The starting design is an 84-residue minibinder that lays a loop and its third helix against endoribonuclease YbeY from Rhodobacterales.

Target: MKQVEIIFEDDRWASINFEHMVTKVFNQTLDQLGYSKSDYFVSVLACNDKKMRKLNLTFRNKDASTNVLSWPSRDRLSSTEGGNPKPLEQQVDAELGDIALAYETCREEATQSKTNFTFHVQHLIVHGILHLLGYDHASDSDATLMEDLERQILGNLGVNAHNQL

Starting binder: MSEEEERRIIERAEGMDEEELERAIAELEERLRDLRERNPNARPYVYTGGESFGGENEEIQRLPRLLYRVERILIALRRRMRRA

Here is the predicted structure of the unmutated complex.
């Protein structure tokens, strides 16, 4: 059974081995948090600014593009500042939710920050998956927890080592 | 909108043809527009790279997800039609 479903709405995503990249990120993120990857699923929409504008209008009532949108299948936020989100329960949490990425916005951001494009995309996917799991950055302590996890996961993926270019 | 109503709409959508799905999507879009006109400050449960939020209006939380879910069903149908 395939745990990562990719919906391609822009062919430019195929040129960077996107499905393999997302699968590696998904596996590493769940492994870091002690979850069995075979129990959970995520859907990723590999799209463009035009589609993202429509999604952003649907979800945020904003007619504008953005780099990433993610929406979880269930609310998993902790009621305690700086606390871990509610643990996943396979029976009710098998579908984590959805992530959408806009090619042009992601490409432009990587160019402007002089960051490798695939590194930038992997960071956004880790960020999106952590949000699906209930991590947030509403308070300083929540942000510290989430940022620490992002750093650990990206480090294990070897992404930070490539950022020196 | 309840979890049961959402589930029922998804189940029906899985049996629809392309024209029926397009009509269902348009109907959900209209519901979302009407809901937003009544609740101009409500924000759905969604994340970007820089925002967090919380909302208490369950329909504003469910309706965007439902709309996207029905759109995924249409996308899947169109892919099957191209293979046939």
């Amino acid at each position: 059974m395939k745990q990562v479903e990719i919906i391609f709405e822009d062919d430019r995503w195929a040129s960077i081995n996107f499905e393999h990249m997302v699968t590696k990120v998904f596996n590493q993120t769940l492994d870091q948090l002690g979850y069995s990857k075979s129990d959970y699923f995520v859907s990723v929409l590999a799209c463009n600014d035009k589609k993202m504008r429509k999604l952003n209008l649907t979800f945020r009532n904003k007619d504008a593009s953005t780099n990433v949108l993610s929406w979880p299948s269930r609310d998993r936020l902790s009621s305690t500042e700086g606390g871990n989100p509610k643990p996943l329960e396979q029976q009710v949490d098998a579908e984590l939710g959805d992530i959408a990425l806009a090619y042009e916005t992601c490409r432009e951001e990587a160019t402007q920050s002089k960051t490798n494009f695939t590194f930038h995309v992997q960071h956004l996917i880790v960020h999106g998956i952590l949000h699906l799991l209930g991590y947030d950055h509403a308070s300083d302590s929540d942000a510290t927890l989430m940022e620490d996890l992002e750093r650990q996961i990206l480090g294990n993926l070897g992404v930070n080592a490539h950022n020196q270019l | 909108m309840s979890e049961e109503e959402e589930r029922r709409i998804i189940e029906r959508a899985e049996g629809m043809d392309e024209e029926e799905l397009e009509r269902a999507i348009a109907e959900l879009e209209e519901r979302l527009r009407d809901l937003r006109e009544r609740n101009p400050n409500a924000r759905p449960y969604v994340y970007t790279g820089g925002e967090s939020f919380g909302g208490e209006n369950e329909e504003i939380q469910r309706l965007p997800r439902l709309l996207y879910r029905v759109e995924r069903i249409l996308i899947a149908l169109r892919r099957r039609m191209r293979r046939a």

In the binder's loop, Tyr47 pairs backbones with target Ser70. On its third helix, Tyr68 lies against target Leu45, Leu55, Phe59 and Trp71, flanked by salt bridges. All structures and binding outcomes here are computed, not measured. Each variant is made from the template, the best design so far.

## Variant 1

Q: Would arginine 36 to glutamate, tyrosine 45 to threonine and tyrosine 68 to phenylalanine beat the starting binder?

A: Probably not; predicted binding falls far short. Binder Arg36 originally hydrogen-bonds to the target backbone, and both tyrosines supply packing. The variant has no reliable pose, so contacts cannot explain the loss.

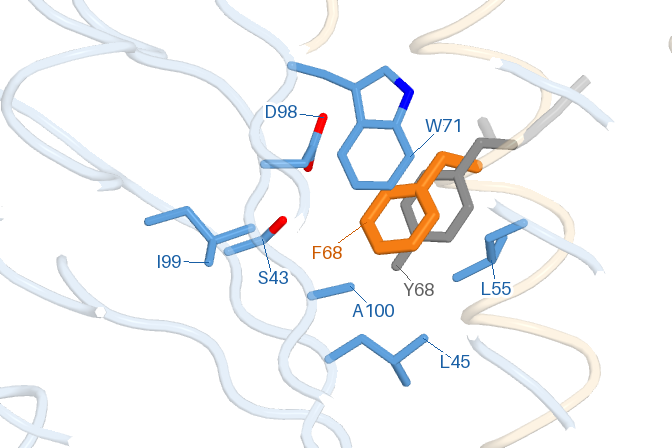
Tyrosine 68 (gray) to phenylalanine (orange), with target Leu45, Leu55 and Trp71 (blue). In every panel, a dashed line is a polar contact in that particular model; the text counts only contacts that most of the models share.

## Variant 2

Q: Do tyrosine 68 to phenylalanine and arginine 69 to leucine make the binder stick better?

A: No, modelled binding is much worse. Leucine cannot keep the salt bridge to target Glu95, but with the binder's placement uncertain, that explanation is tentative.

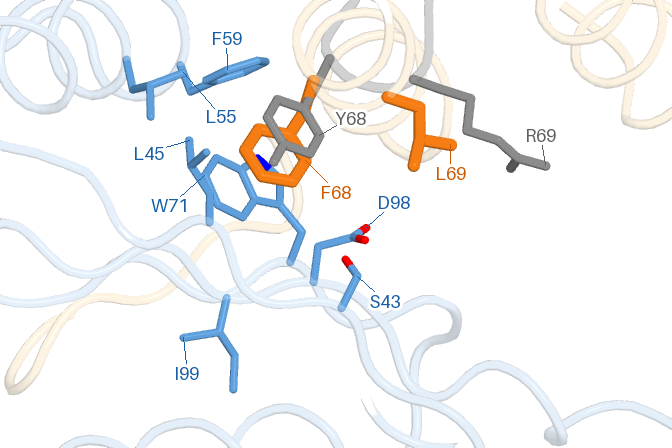
Tyrosine 68 to phenylalanine and arginine 69 to leucine, with target Phe59, Trp71 and Asp98.

## Variant 3

Q: Does tyrosine 47 to arginine, with glutamate 51 to isoleucine, outperform the template?

A: No, it is predicted to underperform. No trustworthy pose emerges, though losing a ring against target Pro72 and His131, or an acid beside target Arg60, could matter.

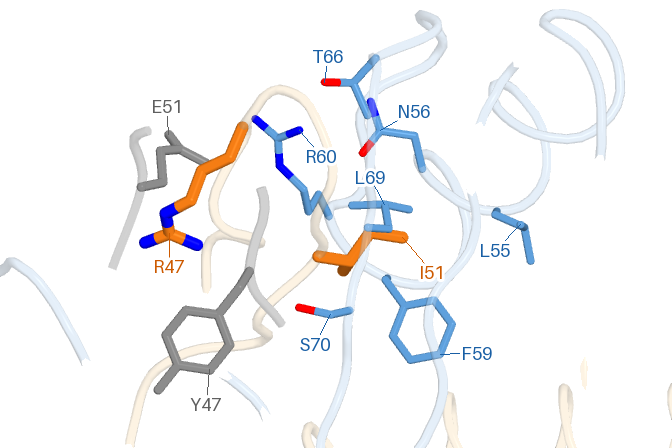
Tyrosine 47 to arginine and glutamate 51 to isoleucine, overlaid on the earlier pose, with target Arg60 and Ser70.

## Variant 4

Q: What happens with glutamate 3 to leucine, leucine 32 to phenylalanine and tyrosine 68 to phenylalanine?

A: Predicted binding increases, and this becomes the template. Binder Leu3 newly reaches target Met1, Glu5, Ser43 and Glu95, while position 32 loses target Thr58. Binder Phe68 keeps tyrosine's partners, suggesting that this largely hydrophobic patch needs no hydroxyl and that the earlier losses involve its companion replacements.

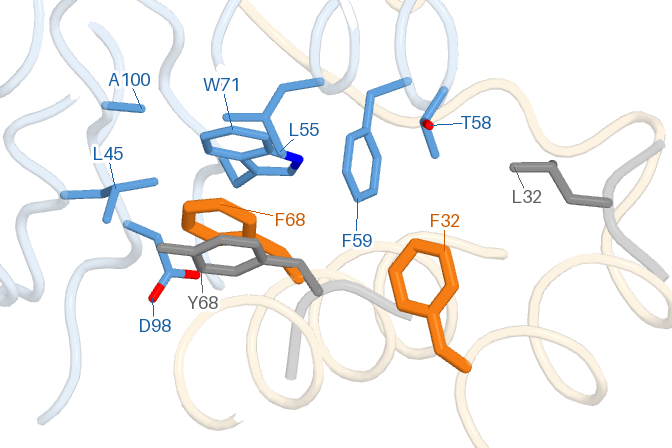
Tyrosine 68 to phenylalanine and leucine 32 to phenylalanine, with target Thr58, Phe59 and Trp71.

## Variant 5

Q: Do serine 52 to histidine and arginine 72 to asparagine favor or disfavor binding?

A: They strongly disfavor it in the prediction. Binder His52 keeps a hydrogen bond to target Asp136. Binder Asn72 still touches target Ile7 but loses arginine's bonds to the backbone of target Glu5 and Val44, probably for lack of reach.

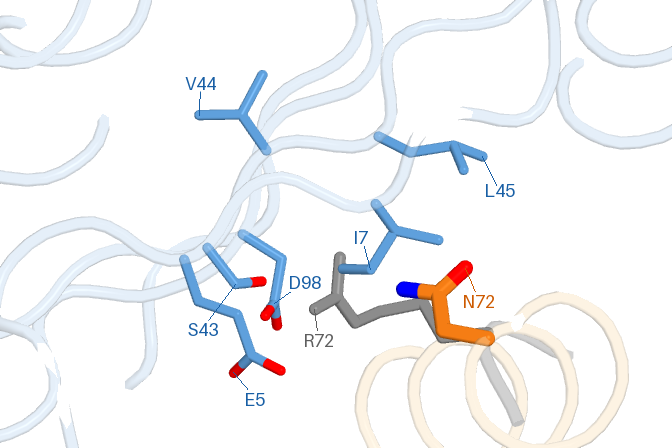
Arginine 72 to asparagine, with target Glu5, Ile7 and Val44.

## Variant 6

Q: Are leucine 3 to methionine and leucine 67 to isoleucine an improvement or a liability?

A: A large predicted liability. Binder Met3 holds none of leucine's contacts, whereas Ile67 stays against target Phe59. Either the lost packing or isoleucine's poorer fit to a helix might contribute.

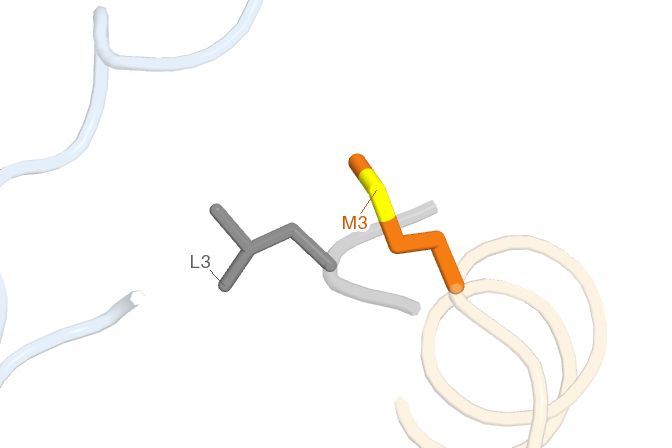
Leucine 3 to methionine, with the old binder overlaid on the new pose and no target residue near enough to draw.

## Variant 7

Q: Would tyrosine 45 to phenylalanine, glutamate 51 to aspartate and arginine 65 to asparagine beat the template?

A: Probably not; computed binding falls short. Binder Phe45 loses target Asp75. Salt bridges also disappear, from binder position 51 to target Arg60 and Lys62, and from 65 to target Glu95 and Asp98. Aspartate keeps the charge but seems too short.

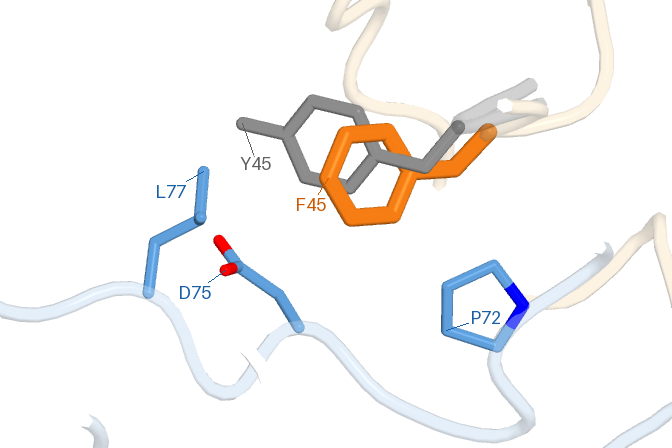
Tyrosine 45 to phenylalanine, with target Pro72, Asp75 and Leu77.

## Variant 8

Q: Do glycine 49 to threonine and arginine 65 to tyrosine tighten the binder's hold?

A: Yes, predicted binding improves, and both carry forward. Where glycine offers only backbone bonds, binder Thr49 hydrogen-bonds to target Asn67 and touches Leu165. Binder Tyr65 gives up salt bridges but lies against target Ser73 and Gly97. Added packing at either site may explain the gain.

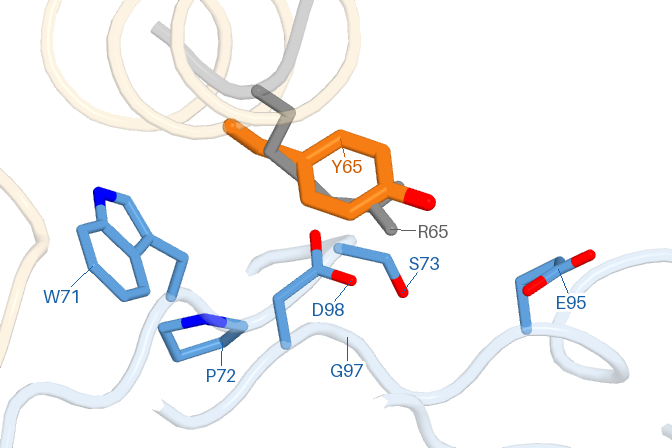
Arginine 65 to tyrosine, with target Ser73, Glu95 and Gly97.

## Variant 9

Q: Does tyrosine 45 to methionine, with phenylalanine 53 to glutamate, outperform the template?

A: No, it is expected to bind less well. Binder Met45 touches target Arg74 and Asp75 but leaves Pro72 and Leu77. Binder Glu53 loses phenylalanine's hold on target Leu77 and Asp136. Rings probably cover that nonpolar leucine better.

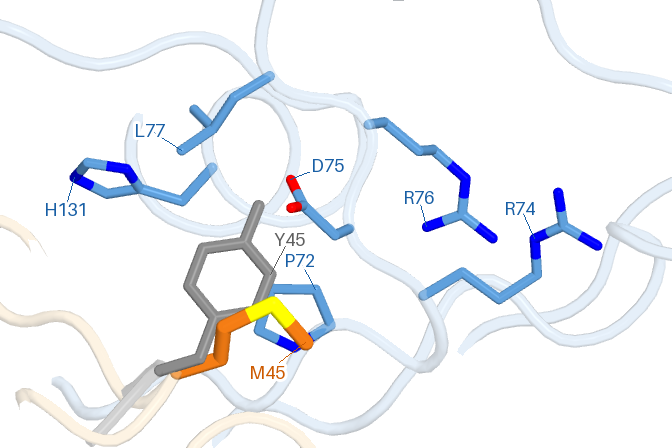
Tyrosine 45 to methionine, with target Pro72, Arg74, Asp75 and Leu77.

## Variant 10

Q: What follows from threonine 48 to glycine and glutamate 51 to proline?

A: Modelled binding decreases. Glycine forfeits hydrogen bonds to target Thr66 and Val68, and proline forfeits salt bridges to target Arg60 and Lys62. Binder Tyr45 also loses its packing, suggesting that the loop shifts.

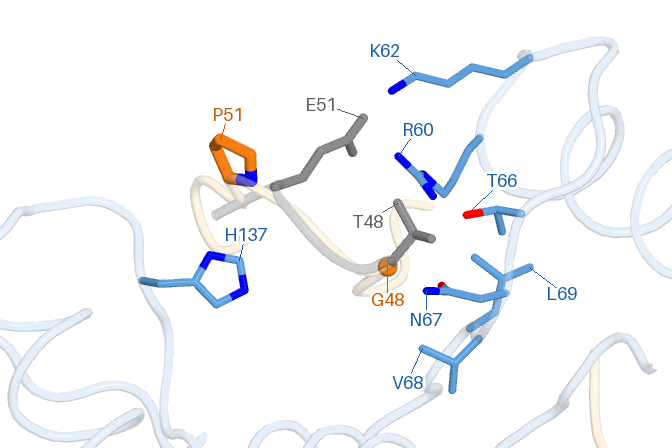
Threonine 48 to glycine and glutamate 51 to proline, with target Arg60, Lys62 and Thr66.

## Variant 11

Q: Is binding favored or disfavored by proline 44 to isoleucine, isoleucine 75 to tyrosine and arginine 79 to leucine?

A: Heavily disfavored, by prediction. Binder positions 44 and 79 make little contact before or after. Position 75 leaves target Leu45 and Lys51 for Ile7 and Phe8, perhaps because tyrosine is too bulky for isoleucine's niche.

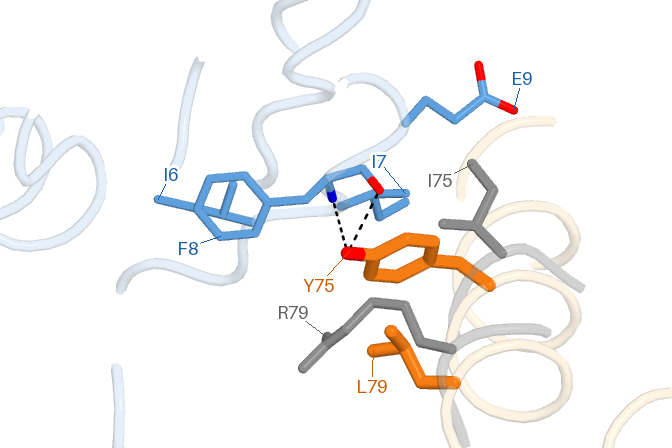
Isoleucine 75 to tyrosine and arginine 79 to leucine near target Ile7 and Phe8, with the old binder overlaid on the new pose.

## Variant 12

Q: Do tyrosine 65 to methionine, leucine 67 to alanine and arginine 69 to isoleucine help or hurt?

A: They hurt predicted binding badly. The template's residues meet target Ser73, Phe59 and the acidic pair Glu95 and Asp98, respectively. Without a dependable new pose, the cause remains open.

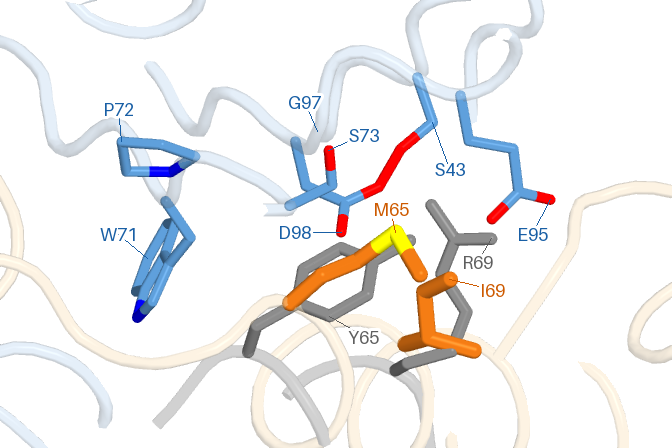
Tyrosine 65 to methionine and arginine 69 to isoleucine, with target Ser73, Glu95 and Asp98.

## Variant 13

Q: Would tyrosine 45 to asparagine and glutamine 61 to methionine beat the template?

A: Probably not; expected binding is weaker. Binder position 61 touches target Asp75 either way. Binder Asn45 keeps target Pro72 but loses Asp75 and Leu77, again suggesting that tyrosine spans this surface better.

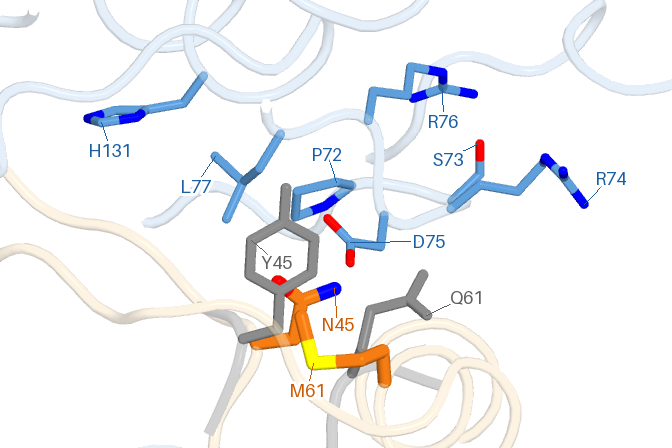
Tyrosine 45 to asparagine and glutamine 61 to methionine, with target Pro72, Asp75 and Leu77.

## Variant 14

Q: Do tyrosine 47 to leucine and phenylalanine 68 to valine improve the grip?

A: No, computed binding worsens. Binder Leu47 preserves the backbone pairing but loses target Pro72 and Asp136, while binder Val68 loses target Leu45, Leu55 and Phe59. Hydrophobicity without a ring's size appears insufficient.

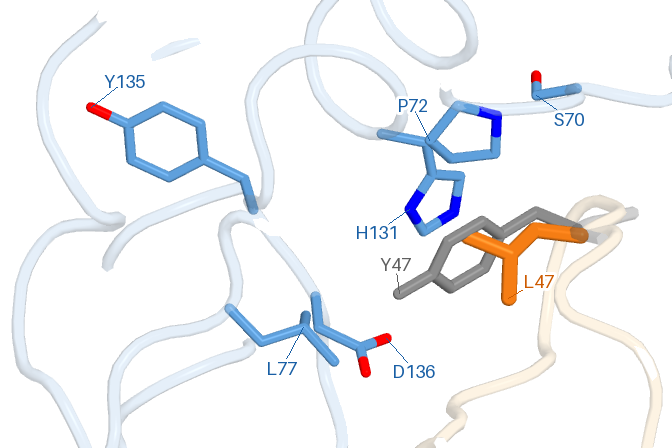
Tyrosine 47 to leucine, with target Ser70, Pro72 and His131.

## Variant 15

Q: Does glutamate 71 to isoleucine, with arginine 79 to glutamine, outperform the template?

A: Yes, it is predicted to bind better and becomes the template. Binder Ile71 trades a salt bridge to target Lys51 for contact with target Phe59, plausibly extending the hydrophobic patch. Binder Gln79 hydrogen-bonds to the backbone of target Phe8, a residue arginine only grazes. Either replacement could be responsible.

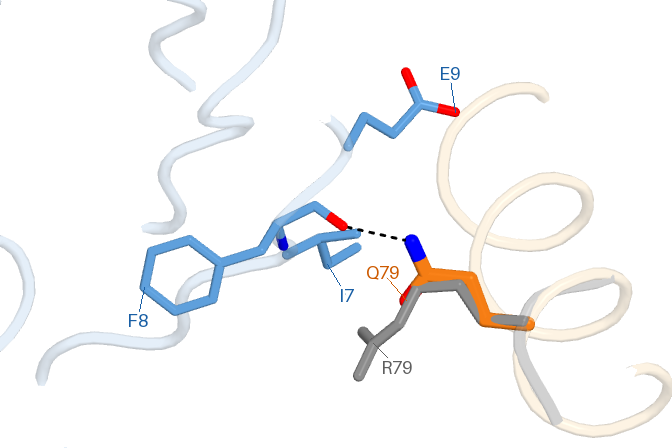
Arginine 79 to glutamine, with target Ile7, Phe8 and Glu9.

## Variant 16

Q: What happens with arginine 36 to glutamate and threonine 48 to glycine?

A: Predicted binding decreases. Glutamate's side chain cannot donate arginine's hydrogen bond to the backbone of target Thr58, and glycine again surrenders the bonds to target Thr66 and Val68. Both losses may count.

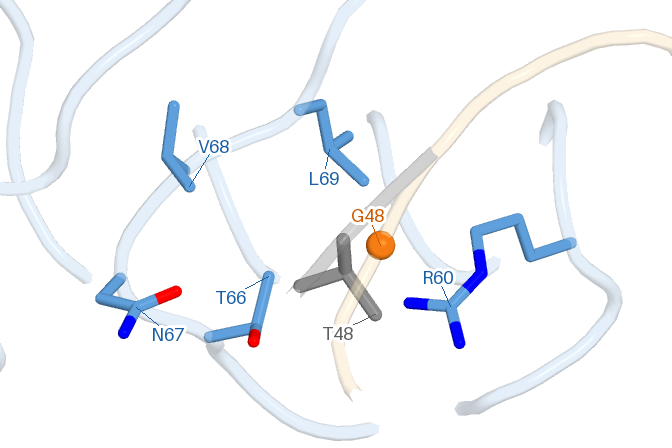
Threonine 48 to glycine, with target Arg60, Thr66 and Val68.

## What the target wants

The best design is variant 15, which inherits the replacements of variants 4 and 8 and is predicted to bind far better than the start.

Final binder: MSLEEERRIIERAEGMDEEELERAIAELEERFRDLRERNPNARPYVYTTGESFGGENEEIQRLPYLLFRVIRILIALRQRMRRA

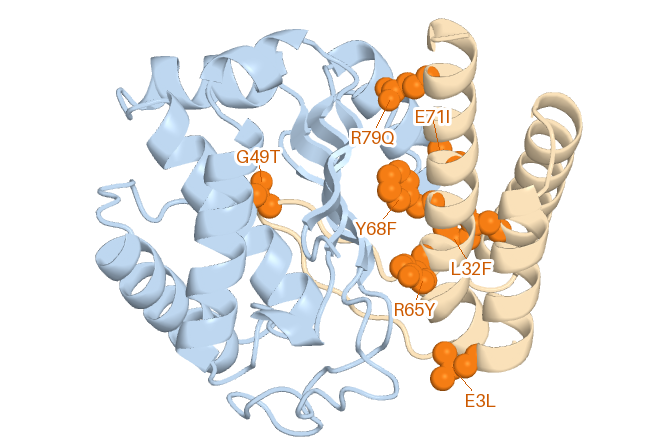
The final complex, with the target pale blue, the binder pale orange and replaced side chains as orange spheres.

On the binder's third helix, the predictions favor an aromatic ring at 68 and aliphatic side chains at 67, 71 and 75, covering the target patch around Leu45 and Phe59. Around these, they favor tyrosine at 65, arginines at 69 and 72 facing target acids, and glutamine at 79 reaching the target backbone.

In the binder's loop, they favor tyrosines at 45 and 47 and phenylalanine at 53 for packing, hydrogen-bonding threonines at 48 and 49, and glutamate at 51 facing target Arg60 and Lys62.

They disfavor variants that remove those rings, shorten the charged side chains at 51, 69 or 72, reverse the charge at 36, put glycine at 48 or enlarge 75. Because the replacements always come in groups, each single-position preference remains an inference.